Nanobody mutations against the histidine protein kinase SLN1

Target, histidine protein kinase SLN1: GPGDISHLRVLVAEDNLVNQEVISRMLKQEGITNLTMACNGAKAIDFVKESIENNENFDLIFMDVQMPEVDGLKATKMIRKNLQYNKPIIALTAFADESNVKECLNSGMSGFITKPISKTNIKKVLVEFLSN

Starting nanobody, numbered sequentially along the chain: QVQLVESGGGLVQPGGSLRLSCVDSRSVSSSYEKNWYRQAPGKERELVAALTKGGSTSYADSVKGRFTISRDNAKNTVYLQMRDLKPEDTAVYYCNLINFELGAFAPWGQGTQVTVSS

A model of the two together, with the target as the first chain:
């Protein structure tokens, strides 16, 4: 598996409570113990801003693309541009056709996972984006 | 993480040609879809050309017939051949790569400046 990731700070933005529980459990099974859950895009932006102000930056963000009001693409653009956050942001998306994937890329995402989320996909992301 | 280095930009007169190159420093580009984007001052970054893993190409309407995307997998390089350049082509040009199996994007590089001016 990945190197020692227990100390890493992870943010998940997901508006569906069941999906929040699923991804939280999978991350904990992989050894993540410092997990923050945002229920929408606006809260995700707020948490990133607070983390930077407190010098407690997140090491990885999982960002659901389809959220009401402030969707994941808009949230990512604001986090990249307005907050200068430069660590990985991984899209959680129901749609992985080329057009949607390219929108994720252009918004500032580092990668994507197609829903439904699996333990295999979570593990691949942790290996690709957090281990050296 | 894939790291990208763009080059080949410069100052050119209208009607001129340039060939941009993008080298993948970690030699994984053969498995990725390859894209060129550009960003003019004060504008959003826009897709210019794409080359799928299977070799299909697509282009923005503004550059069709003038720009050609190609690759050399042995050199881990993607090219953008630009002909009949116009002042509106002035921008910083970026390549990017998508691995659809891994769900991974290459980090954005520094880009290469293209300036079309008389």
């Amino acid at each position: 598996g990945p190197g020692d990731i227990s100390h890493l700070r992870v943010l998940v933005a997901e508006d569906n409570l069941v999906n929040q529980e699923v991804i939280s459990r999978m991350l904990k099974q992989e050894g993540i113990t410092n997990l923050t859950m945002a229920c929408n895009g606006a809260k995700a932006i707020d948490f990133v801003k607070e983390s930077i102000e407190n010098n407690e930056n997140f090491d990885l963000i999982f960002m659901d693309v389809q959220m009401p009001e402030v969707d994941g693409l808009k949230a990512t653009k604001m986090i990249r541009k307005n907050l200068q956050y430069n660590k990985p942001i991984i899209a959680l998306t129901a749609f992985a056709d080329e057009s949607n994937v390219k929108e994720c890329l252009n918004s500032g995402m580092s990668g994507f996972i197609t829903k439904p989320i699996s333990k295999t996909n979570i593990k691949k992301v942790l290996v690709e984006f957090l281990s050296n | 993480q894939v790291q990208l280095v763009e080059s080949g930009g410069g100052l050119v007169q209208p009607g001129g040609s340039l060939r941009l190159s993008c080298v993948d420093s970690r030699s994984v580009s053969s498995s990725y879809e390859k894209n060129w984007y550009r960003q003019a001052p004060g504008k959003e970054r826009e897709l210019v050309a794409a080359l799928t893993k299977g070799g299909s190409t697509s282009y923005a309407d503004s550059v069709k017939g003038r720009f050609t995307i190609s690759r050399d997998n042995a050199k881990n390089t993607v090219y953008l051949q630009m002909r009949d350049l116009k002042p509106e082509d002035t921008a910083v040009y970026y390549c990017n790569l998508i691995n659809f199996e891994l769900g991974a994007f290459a980090p954005w590089g520094q880009g290469t400046q293209v300036t079309v001016s008389s």

The structures and binding effects described here were predicted by computation, and none was measured in a laboratory.

The first step, Thr52Leu/Phe100Ile, gave a predicted loss of binding. The nanobody's Thr52, in CDR2, had made no lasting contact with the target, whereas its Phe100, in CDR3, had rested against Glu98 and Val101 on a target helix. The variant could not be placed reliably. Isoleucine may have covered that patch less well than a flat ring, but the two effects could not be separated, and the starting design remained the parent sequence.

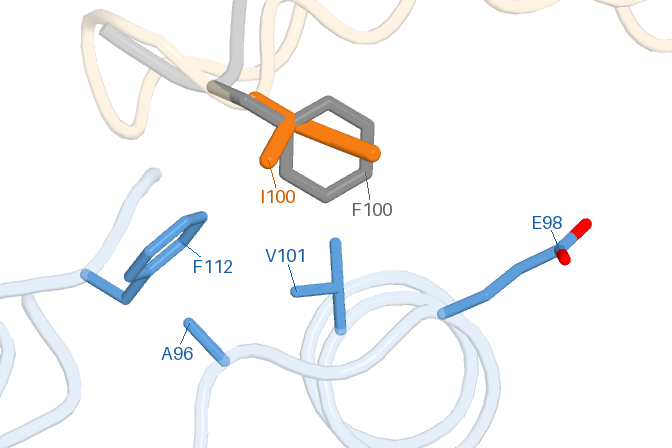
Phe100Ile near target Glu98 and Val101, with the old side chain in gray, the new one in orange and target residues in blue. Only one of the repeated predictions is pictured each time, with dashes for its possible hydrogen bonds; the text counts only contacts that most of the models share.

Asn96Lys/Phe105Met was predicted to destabilize the complex severely. Both positions lay in CDR3. Asn96 had touched the target's Leu105, while the nanobody's Phe105 had nestled among target Val101, Cys104, Leu105, Met109, Ser110, Gly111 and Phe112, with a backbone hydrogen bond to Ser110. No dependable pose emerged. Either a charge beside leucine or the removal of the ring could have been responsible.

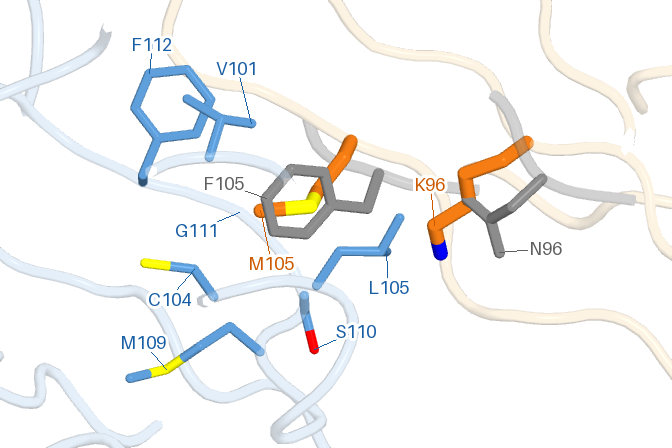
Asn96Lys/Phe105Met with target Val101, Cys104, Leu105 and Met109 to Phe112.

With Gly103Glu, computed binding went down sharply. This CDR3 glycine had formed a backbone-to-backbone hydrogen bond with Phe112 in a target strand, and the variant's position on the target was uncertain. Glycine allows close approach and unusual backbone angles, so a side chain may have interfered with the pairing.

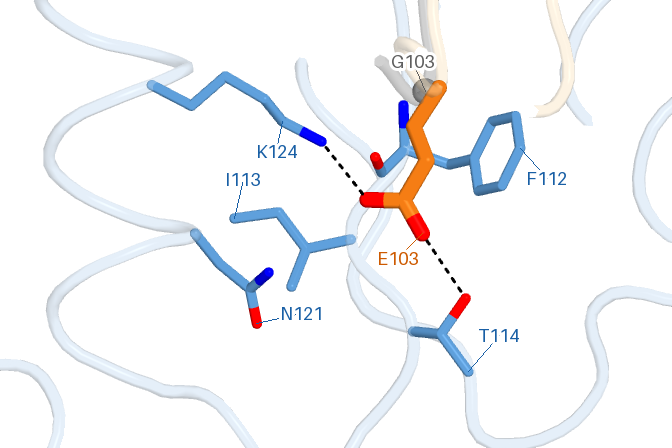
Gly103Glu with target Phe112, Ile113, Thr114, Asn121 and Lys124.

Glu33Gln/Phe100Ile brought a large predicted loss. In CDR1, Glu33 had formed a salt bridge with the target's Lys102 while lying near the like-charged Glu98. Neutral glutamine would remove both the attraction and the repulsion, and isoleucine again replaced the ring beside Val101. With no trustworthy model of the complex, neither mutation could be singled out.

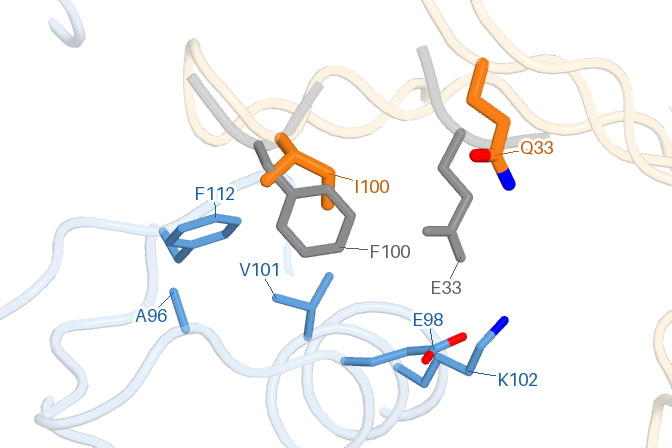
Glu33Gln/Phe100Ile with target Glu98, Val101 and Lys102.

Phe105Leu was predicted to impair binding greatly. The phenylalanine had occupied a largely nonpolar pocket between the target helix bearing Val101 and the strand bearing Phe112, and the leucine variant found no reliable placement. Leucine is hydrophobic too, but smaller and branched, which suggested that the pocket required a particular shape.

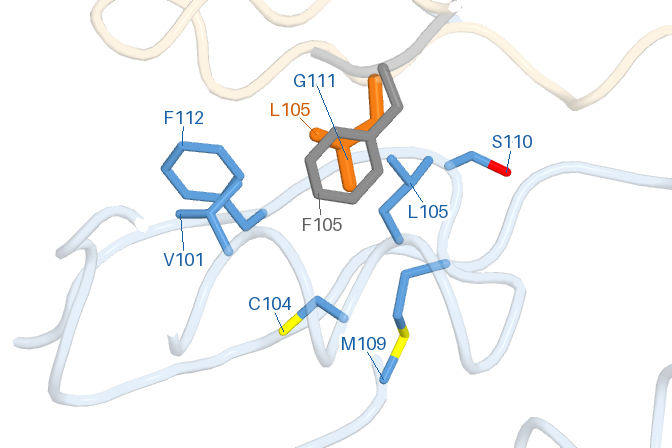
Phe105Leu among target Val101, Cys104, Leu105 and Met109 to Phe112.

Predicted binding was also much reduced by Phe105Gln. Its binding mode could not be established, but a polar amide would probably be a poor substitute for a ring among the target's Val101, Leu105 and Met109. Burying an amide costs its hydrogen bonds to water.

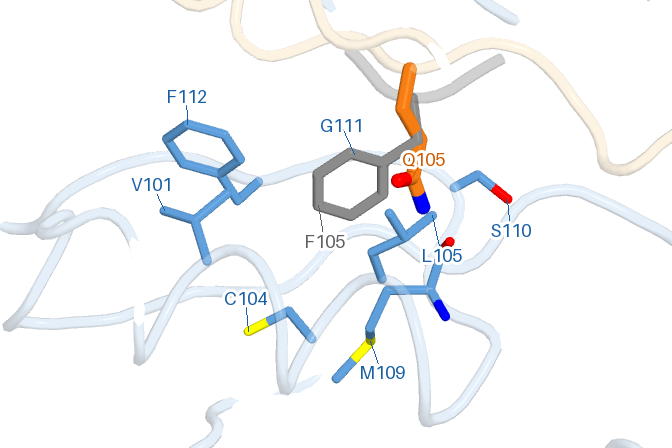
Phe105Gln, laid onto the parent's pose, with target Val101, Cys104, Leu105 and Met109 to Phe112.

Phe105Tyr produced a steep fall in computed binding. The ring was retained and only a hydroxyl added, yet this variant could not be positioned with confidence either. The pocket may have offered neither room nor a hydrogen-bond partner for the extra group. After these steps, the parent sequence was still the starting design.

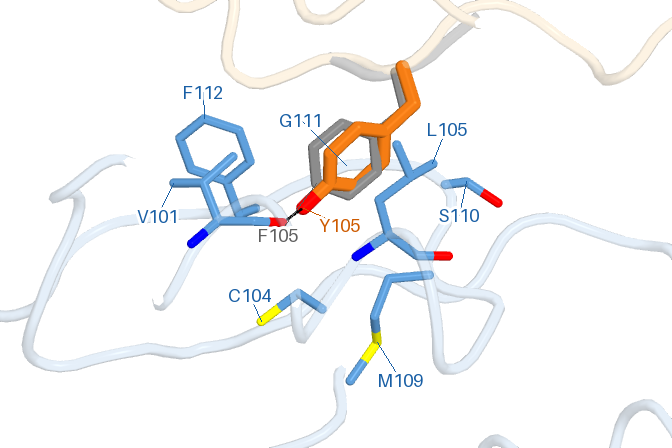
Phe105Tyr among target Val101, Cys104, Leu105 and Met109 to Phe112.

Ala104Lys gave a predicted gain. In CDR3, the alanine had only grazed target Ser110, Gly111, Phe112, Glu128 and Phe129. Lysine formed a salt bridge with Glu128 and lay against Phe129, both on a target helix. Its two parts apparently suited the two neighbors, with the charged tip meeting the carboxylate and the hydrocarbon stem meeting the ring. This variant became the parent sequence.

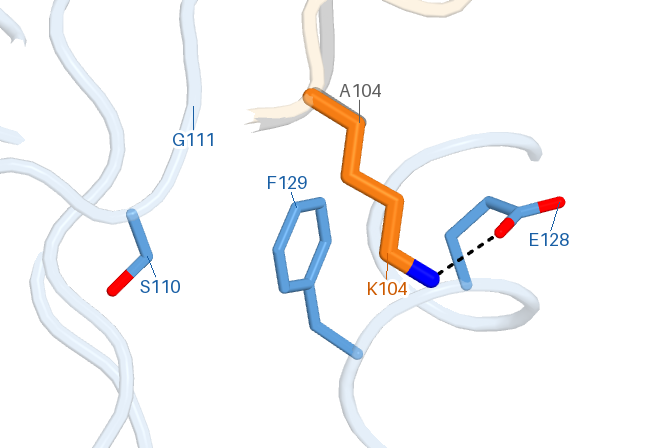
Ala104Lys with target Ser110, Gly111, Glu128 and Phe129.

Ala50Trp was predicted to impair binding. The small CDR2 alanine had scarcely reached the target's Lys102. Tryptophan made fuller contact with it, but a hydrogen bond that the parent's Asn35 had made to the same lysine disappeared. The new contact seemingly did not repay the disturbance to its neighbor, and the mutation was not kept.

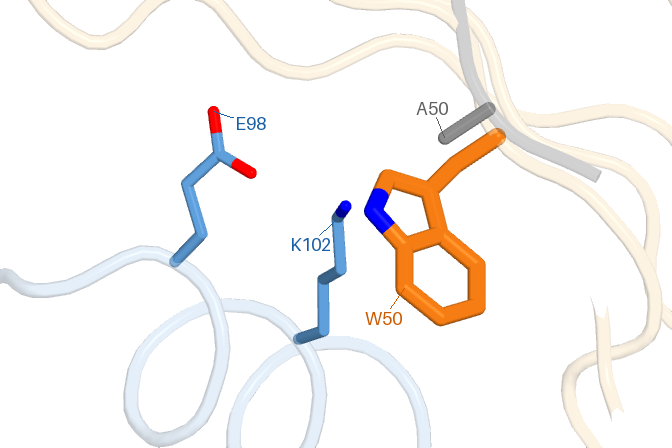
Ala50Trp with target Glu98 and Lys102.

Gly103Tyr led to a large predicted loss. The backbone hydrogen bond to target Phe112 survived, and the new ring even leaned on that residue, but the nanobody's Asn35 lost its hydrogen bond to Lys102. These contacts did not readily explain so large an effect. Since glutamate had also fared badly here, a side chain may have strained the loop or shifted its seating.

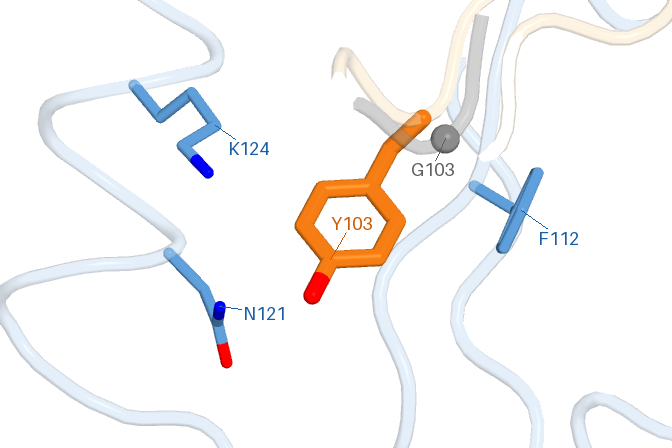
Gly103Tyr with target Phe112, Asn121 and Lys124.

Phe105Leu, now made in the parent carrying Lys104, again reduced predicted binding drastically. The ring's contacts from target Val101 to Phe112 gave way to an uncertain pose. The salt bridge available next door evidently could not compensate for changing the residue in the pocket.

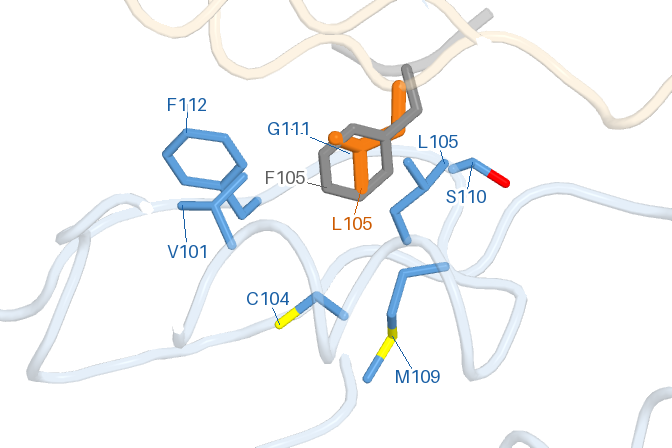
Phe105Leu with target Val101, Cys104, Leu105 and Met109 to Phe112.

With Asn96Val, computed binding went down. Valine touched the target's Leu105 just as asparagine had, but a hydrogen bond involving the backbone was lost between the nanobody's framework Arg45 and target Asn106. A nonpolar residue beside leucine looked chemically reasonable, yet its branched shape may have nudged the nearby framework out of position. Asn96 was retained.

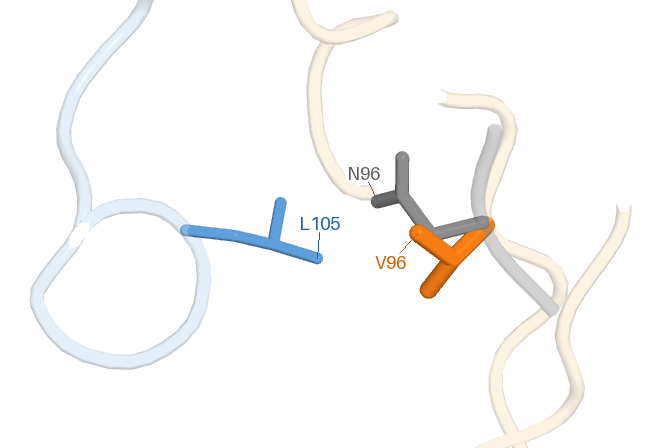
Asn96Val beside target Leu105.

Ala50Val/Phe105Val was predicted to destabilize the complex strongly. Ala50 had made only glancing contact with target Lys102, whereas Phe105 had filled the pocket. The variant had no credible pose. Valine was probably too short to replace the ring, although the mutation at position 50 could also have contributed.

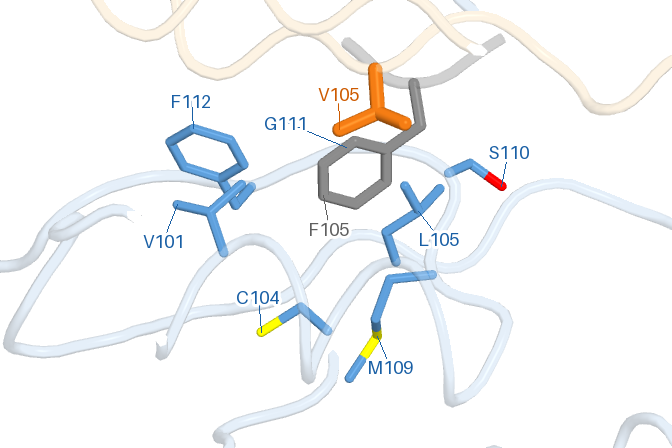
Phe105Val, from Ala50Val/Phe105Val, with target Val101, Cys104, Leu105 and Met109 to Phe112.

Predicted binding was improved by Asn35Gly/Leu97Gly. In CDR1, glycine gave up Asn35's hydrogen bond to target Lys102 and made no persistent contact of its own. In CDR3, Leu97 had made no stable contact, and Gly97 just brushed target Leu105. Elsewhere, the nanobody's Arg45 gained packing against Asn106, while its Glu33 lost the salt bridge to Lys102. The contacts did not clearly account for the gain, though removing two side chains may have let the nanobody settle differently. Neither mutation could be credited alone, and both entered the parent sequence.

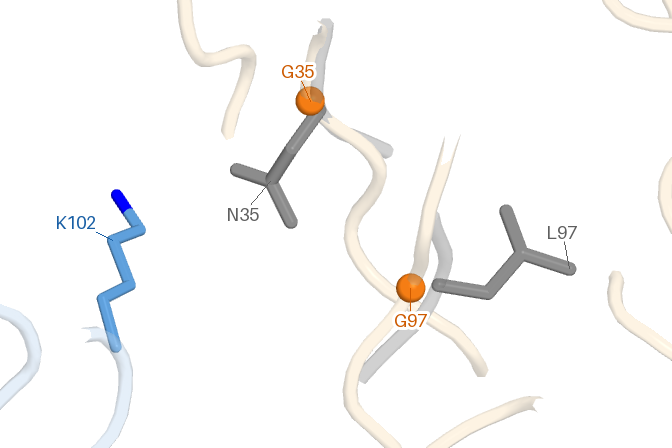
Asn35Gly/Leu97Gly with target Lys102.

Ala50Leu/Phe105Trp caused a large predicted loss. It enlarged both the residue that had skimmed target Lys102 and the ring that had fitted the pocket, and the resulting complex could not be modelled reliably. Tryptophan may have been too bulky for the site, but its effect was not separated from that of leucine.

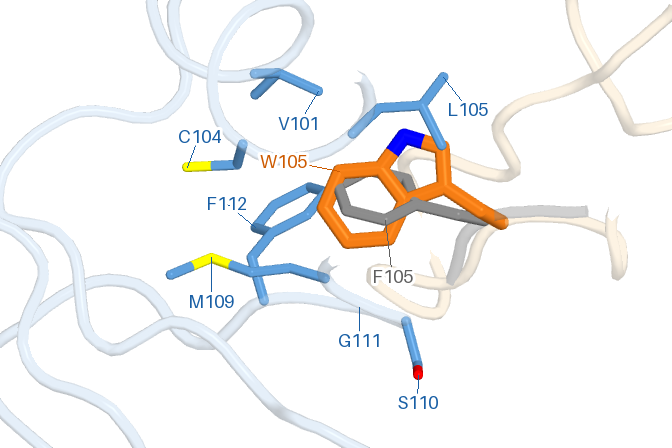
Phe105Trp, from Ala50Leu/Phe105Trp, with target Val101, Cys104, Leu105 and Met109 to Phe112.

Ala50Trp, made in the parent with the two new glycines, was predicted to stabilize the complex. As before, tryptophan turned a marginal contact with target Lys102 into close packing, for which an indole ring and a lysine side chain are well suited. This time no other contact was lost. With Asn35 already gone, there was no hydrogen bond from it to sacrifice, and perhaps more room for the ring. The same mutation thus had opposite predicted effects in two backgrounds, and here it was carried forward.

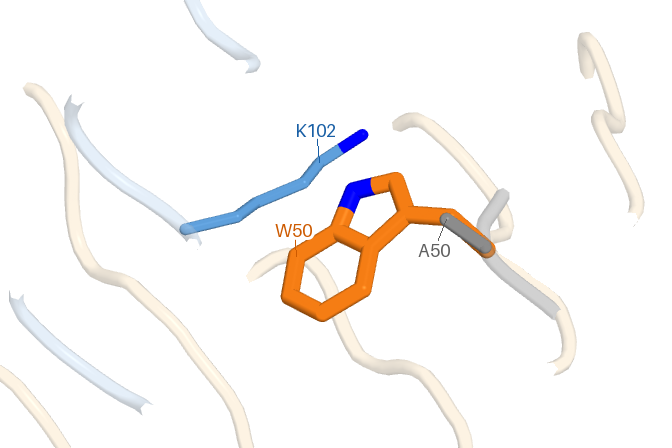
Ala50Trp beside target Lys102.

Phe100Ile/Phe105Ser lowered computed binding substantially. It removed the ring lying on target Glu98 and Val101 together with the ring in the pocket, and no convincing pose remained. Small, polar serine would probably have left the pocket mostly empty, though the two mutations' shares were unknown. The parent sequence stayed unchanged.

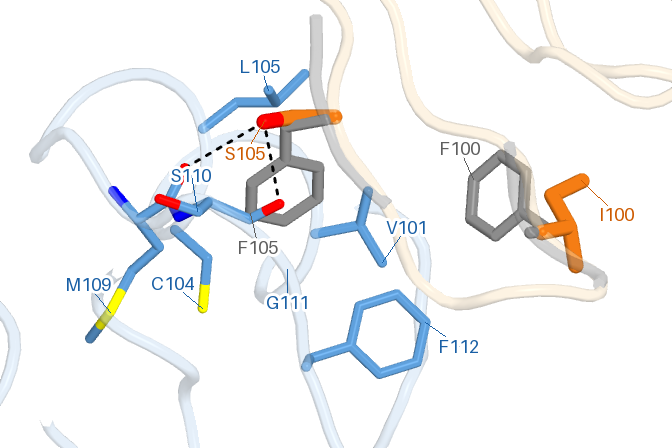
Phe100Ile/Phe105Ser with target Val101, Cys104, Leu105 and Met109 to Phe112.

The best design overall carried Asn35Gly/Ala50Trp/Leu97Gly/Ala104Lys. Its predicted binding was far better than that of the starting nanobody, and its interface was modelled with confidence.

Final sequence: QVQLVESGGGLVQPGGSLRLSCVDSRSVSSSYEKGWYRQAPGKERELVAWLTKGGSTSYADSVKGRFTISRDNAKNTVYLQMRDLKPEDTAVYYCNGINFELGKFAPWGQGTQVTVSS

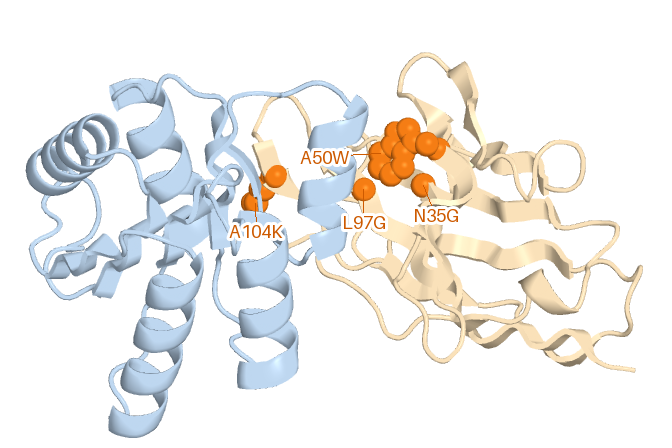
The whole final complex, with the target in pale blue, the nanobody in pale orange and side chains that differ from the start as orange spheres.

The predictions favored a binder centered on Phe105, seated between the target's Val101 helix and Phe112 strand. Backbone hydrogen bonds from binder Phe105 to Ser110 and from Gly103 to Phe112 held this stretch of CDR3, with glycine preferred at 103. At 104, they favored a long, positive side chain reaching target Glu128 and Phe129, with binder Leu102 also lying against Glu128.

Along the target's Val101 helix, the preferred design covered Leu105 with its Tyr37, Asn96, Ile98 and Trp108, and Val101 with Ile98 and Phe100. Its Arg45 hydrogen-bonded to target Asn106, and Tyr37 to the backbone of Lys102. A large aromatic residue at 50 was favored against Lys102, but only in the background with glycines at 35 and 97.

The predictions argued against replacing the binder's Phe105, even with leucine or tyrosine, against adding a side chain at 103, and against valine at 96. Every variant containing Phe100Ile also lost predicted binding, so keeping that ring was the safer choice, although the mutation was never tested alone.